Engineer: An aspartate on a helix of our target, a DNA methyltransferase from Cellvibrionaceae, lies where two loops of the starting nanobody meet.

The target sequence is: MTLPSSLAPFSQRVITLLQSVPYGRVATYGAIAAAAGSPRAARQVVRLLHACSDKYQLPWHRIVNRDGEIVLSDEASRWRQARLLEAEGVSVDARGRVDLPRFGWQPPG

The starting nanobody is: QLQLVESGGGLVQAGGSMRLSCAASRNIVLSQVGWHRQAPGKQRELVAKILLTYTDYADSVKGRFTISRDNTKNTVYLQMNSLKVEDTAVYYCAAETPFGGRTYWGQGTQVTVSS

Structure prediction before any mutation:
């Protein structure tokens, strides 16, 4: 899918990087932001996931915080993320954490 | 954005079977999809839902209805067996967005169960 040229360049890079997270792997919000050229912009990655995940069918479930935690605001959404990860072979512990040394993926760039 | 189109409804005798289809305008693999129904004068109620292979059903339809999906067709099905007059309703397909809690709804398909 070709992204519209009206998206800001940072947003385009973030969306492209998000789409690159492999099946069975996770990336952190901060690592995506850094690879997109703005290491302090993890909140902007969260905003783009909210605005664009449905539109561009992003693998939003593969994104966790720096501690490997699922941090969505409601329990139903956290449950769905955990289920989607487990279906890909990514273990999620009782506290909602993914083992980043084992399952983490570092974006290029 | 996401469009959902239900089909397969109609008139059926009690004890009969019917299959509803919900076709999505794009990939819904990561979405939770549900069938809801609304009988005349009643509130809309969840009937069945599916996320990947995980399914759940309202108590009133357990053992009679089966939700399933075909990801190659972006379609979710509701197989309804042993239909009762009480199952008469407009049946709606719904898909949940990953963030923000937005739900996309179809226009509905009428199911009428005659005695």
């Amino acid at each position: 899918m070709t992204l519209p040229s009206s998206l800001a360049p940072f947003s385009q890079r973030v969306i492209t990087l998000l789409q690159s997270v492999p099946y069975g792997r996770v990336a952190t919000y901060g690592a995506i932001a850094a690879a997109a050229g703005s290491p302090r912009a993890a909140r902007q990655v969260v905003r783009l996931l909210h605005a664009c995940s449905d539109k561009y069918q992003l693998p939003w479930h593969r994104i966790v915080n720096r501690d490997g935690e699922i941090v969505l605001s409601d329990e139903a959404s956290r449950w769905r993320q955990a289920r989607l990860l487990e279906a890909e072979g990514v273990s999620v512990d009782a506290r909602g954490r993914v083992d980043l040394p084992r399952f983490g993926w570092q974006p290029p760039g | 954005q996401l469009q959902l189109v239900e089909s397969g409804g109609g008139l059926v005798q009690a004890g009969g079977s019917m299959r509803l289809s919900c076709a999505a305008s794009r990939n819904i693999v990561l979405s939770q999809v549900g069938w809801h129904r609304q009988a005349p004068g009643k509130q809309r109620e969840l009937v069945a839902k599916i996320l990947l292979t995980y399914t759940d059903y309202a108590d009133s339809v357990k053992g009679r209805f089966t939700i399933s999906r075909d990801n190659t067709k972006n379609t979710v099905y509701l197989q309804m067996n042993s239909l009762k007059v009480e199952d008469t309703a407009v049946y709606y397909c719904a898909a949940e967005t990953p963030f923000g809690g937005r739900t996309y709804w179809g226009q509905g398909t009428q199911v009428t169960v005659s005695s």

What holds them together?

Analyst: All structures and binding outcomes here are computed predictions, not measurements. Numbering runs sequentially along each chain, without an antibody scheme. That aspartate, target D54, forms a salt bridge with binder R26 in CDR1 and a hydrogen bond with Y104 in CDR3. CDR3 also covers a patch around target W60, while CDR2 rests against the helical residues W79, R80, R83 and L84. Each design is compared with the parent, the best so far.

Engineer: The binder's own position 54 is a tyrosine in CDR2. What does Y54W do?

Analyst: Predicted binding is about the same, so the parent stays. The tyrosine lies against target R83, whereas tryptophan meets W79 instead, apparently an even trade.

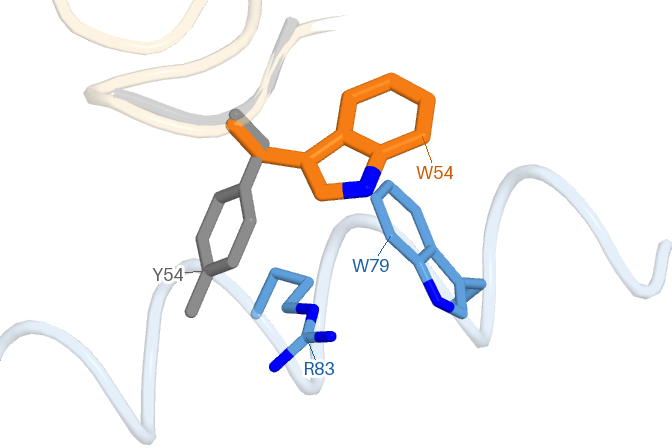
Y54W beside target W79 and R83, with the old side chain gray, the new one orange and target residues blue. Only one of the repeated predictions is pictured each time, with dashes for its possible hydrogen bonds; the text counts only contacts that most of the models share.

Engineer: What about S31Y in CDR1?

Analyst: It is predicted to boost binding greatly, and this design becomes the parent. Serine has no lasting contact, but the longer tyrosine reaches target D54 with a hydrogen bond, a good pairing of hydroxyl and carboxylate. Binder R26, Y54 and Y104 also settle against target Q57, W79 and D54 respectively, which may help, although binder N27 eases away from Q57.

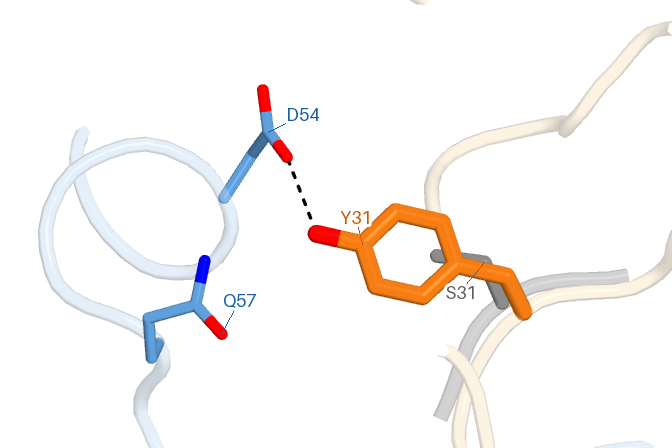
S31Y with target D54 and Q57.

Engineer: And L30I in CDR1 together with Y54F?

Analyst: Predicted binding is much weaker, and neither is kept. Leucine touches target H61 and L84, while isoleucine, which branches nearer the backbone, retains only L84. Phenylalanine preserves the contacts with target W79 and R83 but lacks the hydroxyl. Losing H61 is a plausible cause, though neither mutation is tested alone.

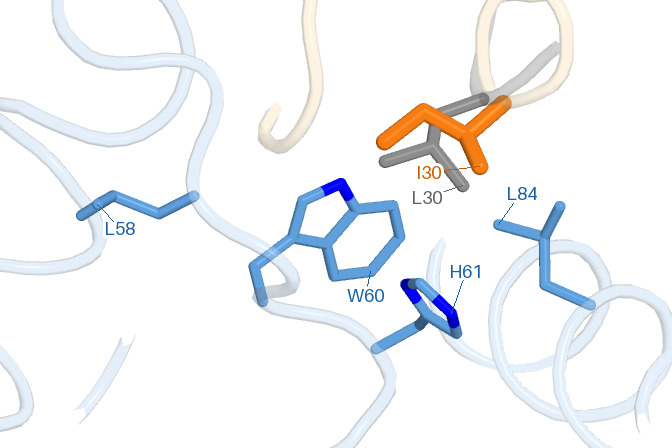
L30I with target L58, W60, H61 and L84.

Engineer: How does G101K in CDR3 fare?

Analyst: It is predicted to destabilize the complex, so glycine stays. Glycine has no stable contact, and the lysine gains a backbone hydrogen bond to target D54. But the nanobody shifts: despite some new contacts, binder R26 loses its salt bridge to D54 and its contact with Q57, and binder L30 leaves target H61. Glycine's flexibility may let the loop sit better.

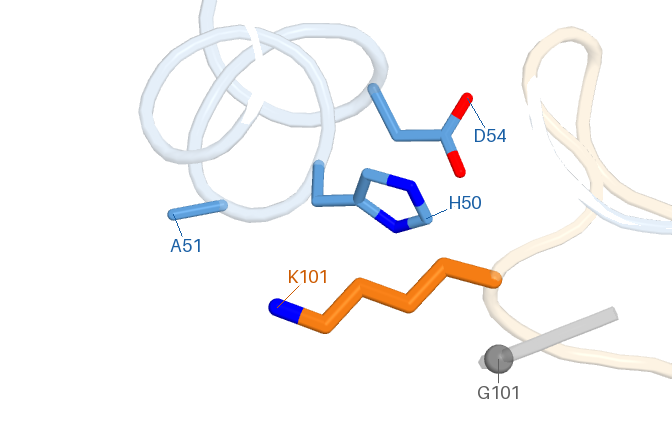
G101K with target H50, A51 and D54.

Engineer: What happens with F99T, in the same loop?

Analyst: Predicted binding is far weaker, and the parent stands. Phenylalanine lies against target H50, W60 and L72. With threonine, the nanobody cannot be placed reliably. A small polar side chain probably covers too little of this largely hydrophobic patch.

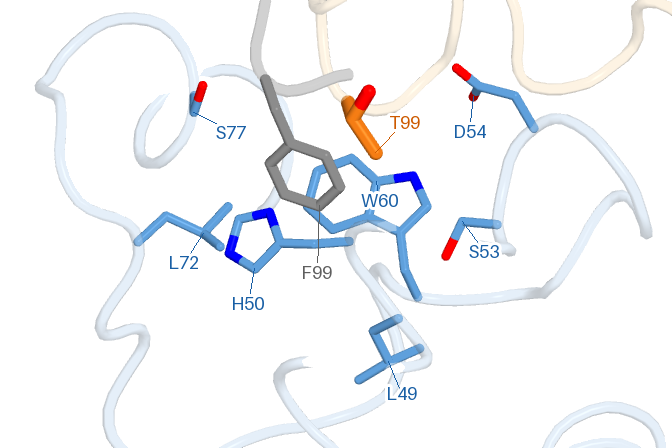
F99T with target L49, H50, S53, D54, W60, L72 and S77.

Engineer: Suppose CDR1 takes both Y31S and Q32P.

Analyst: The pair is predicted to diminish binding sharply and is dropped. In the parent, Y31 hydrogen-bonds to target D54 and Q32 grazes target R80, but this design has no dependable bound arrangement. Returning to serine undoes the earlier gain. Proline may also constrain the loop, but its share is unknown.

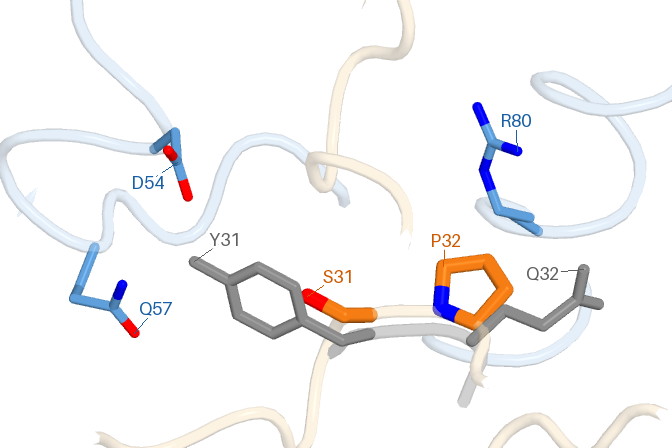
Q32P and Y31S with target D54, Q57 and R80.

Engineer: What about Y31R with Y54M?

Analyst: Together they are predicted to destabilize the complex severely, so both tyrosines stay. One ring supplies the hydrogen bond to target D54, and the other rests on W79 and R83. Arginine might seem a natural partner for aspartate, but no trustworthy placement emerges, and the loss cannot be assigned to either mutation.

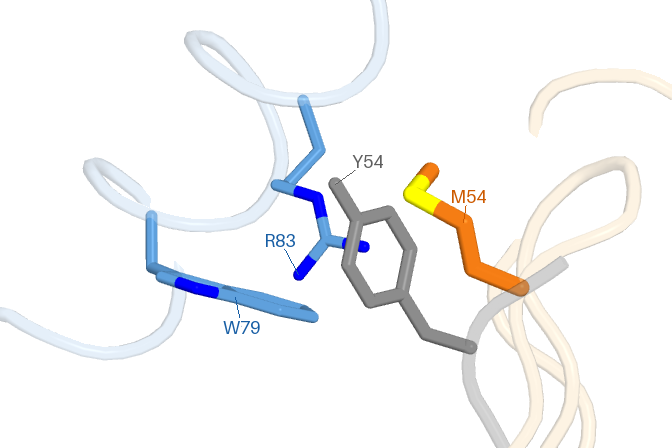
Y54M with target W79 and R83.

Engineer: How does T97H in CDR3 compare?

Analyst: Predicted binding is weaker, and the parent is retained. Threonine touches target D54. Histidine keeps that contact, reaches S53 and W60, and hydrogen-bonds to W60, while binder P98 gains contact with target R80. These added contacts do not explain the decline.

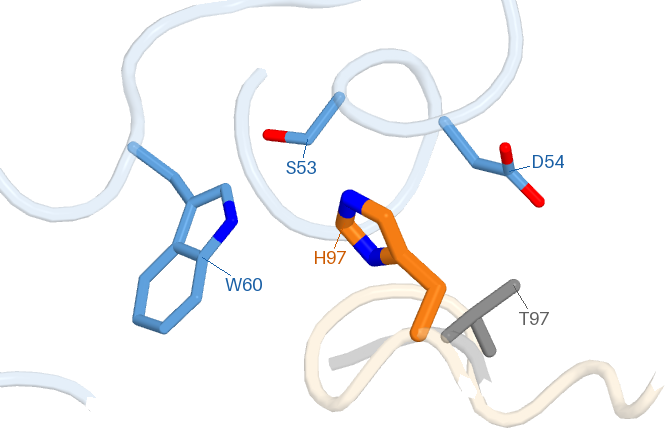
T97H with target S53, D54 and W60.

Engineer: And Y54R by itself in CDR2?

Analyst: It is predicted to diminish binding greatly and is not kept. Tyrosine rests on target W79 and R83, whereas the arginine design has no reliable structure for the complex. A positive charge beside R83 may be repelled. Since tryptophan is tolerated in the starting design, an uncharged ring seems to suit this spot.

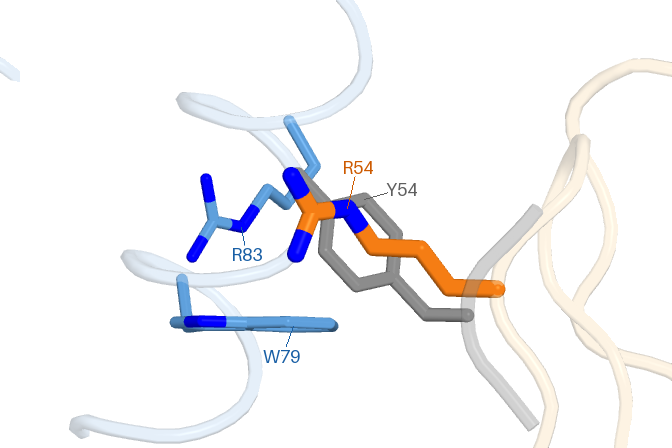
Y54R with target W79 and R83.

Engineer: What comes of L52A in CDR2 plus F99L in CDR3?

Analyst: Predicted binding is stronger, and both enter the parent. Binder L52 lies against target L84 and A87, while alanine only brushes those and R83. At binder position 99, leucine keeps target H50, W60 and L72 and adds L49. Binder L51 also gains target L84. Leucine may fit the hydrophobic patch better, or alanine may give its neighbor room, but their effects cannot be separated.

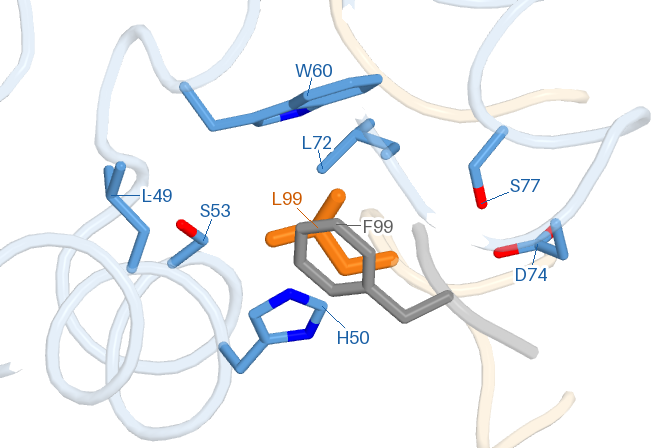
F99L with target L49, H50, S53, W60, L72, D74 and S77.

Engineer: Back in CDR1, what does R26Y do?

Analyst: It leaves predicted binding essentially unchanged, so arginine stays. The salt bridge to target D54 becomes a hydrogen bond, and contact with Q57 persists. This suggests that a neutral donor can stand in for the charge.

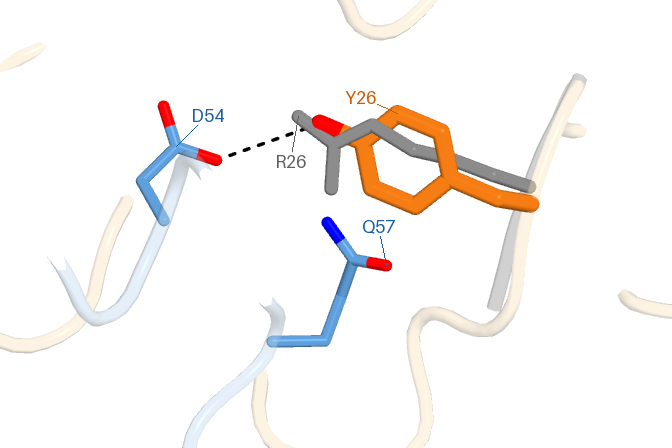
R26Y with target D54 and Q57.

Engineer: What about T97A in CDR3?

Analyst: It is predicted to stabilize the complex and is carried forward. Like threonine, alanine touches target D54, but its backbone also hydrogen-bonds to target R80, as do the backbones of binder L30 and E96. In exchange, R80 loses its salt bridge with E96 and its contact with binder Q32. The smaller side chain may let R80 settle against the backbone, which would also fit histidine's poorer result.

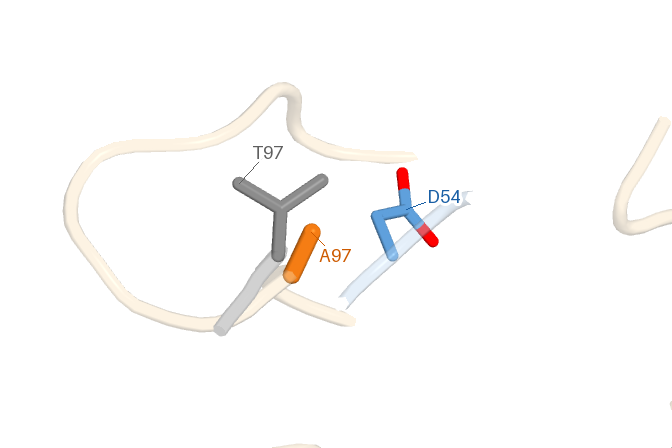
T97A with target D54.

Engineer: And N27G in CDR1?

Analyst: Predicted binding holds about level, and the parent is unchanged. Asparagine only skims target Q57, while glycine makes a backbone hydrogen bond to it. The side chain appears to contribute little.

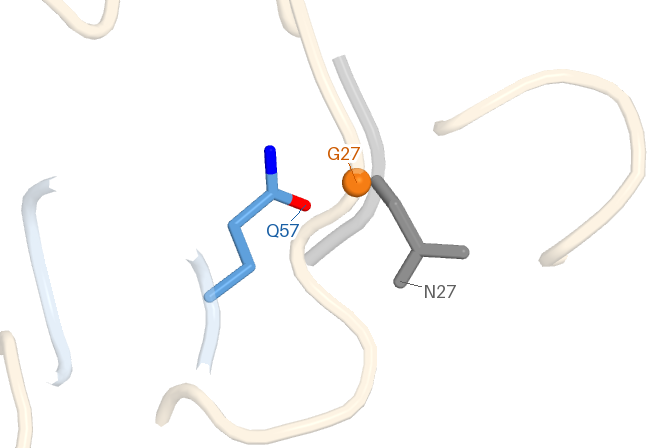
N27G with target Q57.

Engineer: How does A52V in CDR2 turn out?

Analyst: There is no appreciable change in predicted binding, so alanine remains. Valine replaces faint contacts with target R83, L84 and A87 by a firmer one with A87. Binder Y54 gains a hydrogen bond to target E86 but leaves W79, and these changes may cancel.

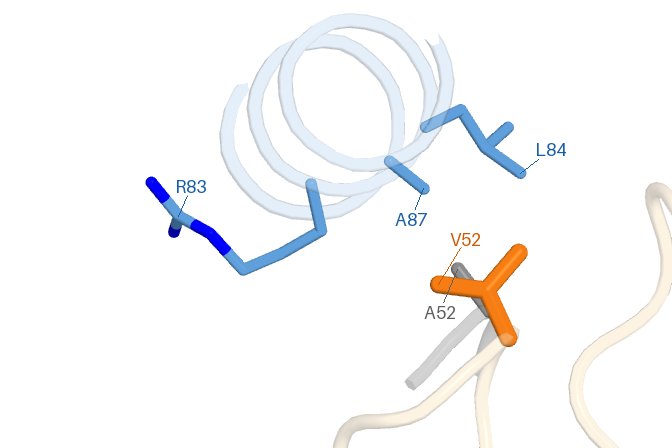
A52V with target R83, L84 and A87.

Engineer: What is the effect of L99R in CDR3?

Analyst: It is predicted to diminish binding, and leucine is kept. Of leucine's contacts with target L49, H50, W60 and L72, arginine retains only L49. Binder L30 also loses its backbone bond to target R80. As with threonine, a polar side chain seems poorly matched to this patch.

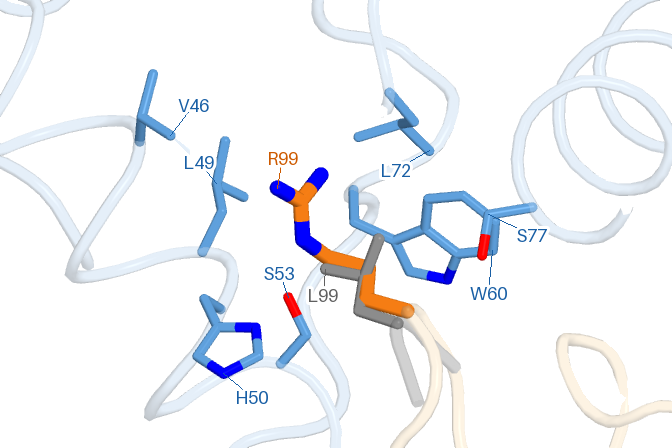
L99R with target V46, L49, H50, S53, W60, L72 and S77.

Engineer: And L51Y in CDR2?

Analyst: Predicted binding is weaker, so the parent stays. Tyrosine keeps leucine's contacts with target W79, R80, R83 and L84 and adds a hydrogen bond to the R80 backbone. However, binder L30, E96 and A97 all lose their backbone bonds to R80, which returns to binder Q32 and the E96 salt bridge. The bulkier ring seems to undo the arrangement that comes with T97A.

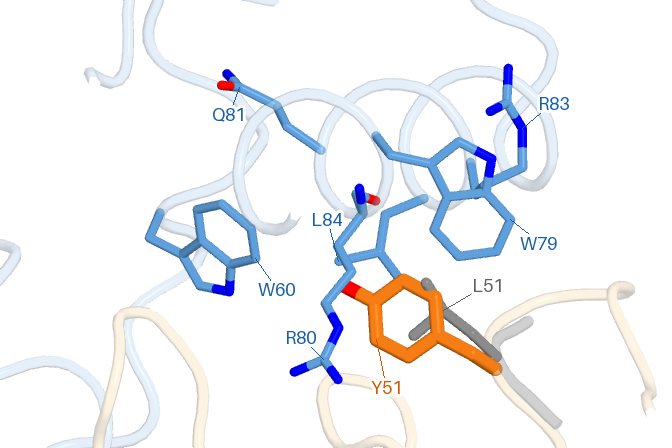
L51Y with target W60, W79, R80, Q81, R83 and L84.

Engineer: Which design is best overall?

Analyst: The one carrying S31Y, L52A, T97A and F99L. Its predicted binding is far stronger than the starting nanobody's, and its interface is modelled with confidence.

Its sequence is: QLQLVESGGGLVQAGGSMRLSCAASRNIVLYQVGWHRQAPGKQRELVAKILATYTDYADSVKGRFTISRDNTKNTVYLQMNSLKVEDTAVYYCAAEAPLGGRTYWGQGTQVTVSS

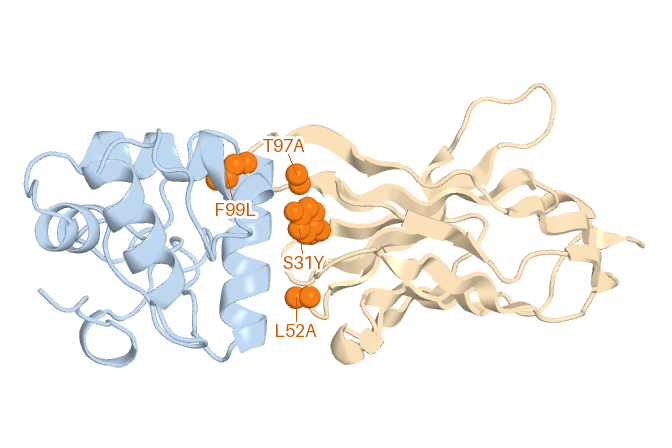
The whole final complex, with the target pale blue, the binder pale orange and side chains that differ from the start as orange spheres.

Engineer: So what does this target want from a binder?

Analyst: The predictions favor surrounding target D54 with hydrogen-bond donors: tyrosines at binder positions 31 and 104, and arginine or tyrosine at 26. For target L49, H50, W60 and L72, they favor a hydrophobic residue such as leucine at binder 99, with P98 beside it on W60. Along target W79 to L84, they favor leucines at binder 30 and 51 and an aromatic ring at 54, with a small alanine at 97 that appears to let target R80 bond to the binder's backbone. Binder positions 27 and 52 tolerate some variation.

They disfavor polar or charged side chains at binder 99, arginine at 54, lysine in place of G101, and bulky rings at 51 or 97, even when those rings add contacts of their own.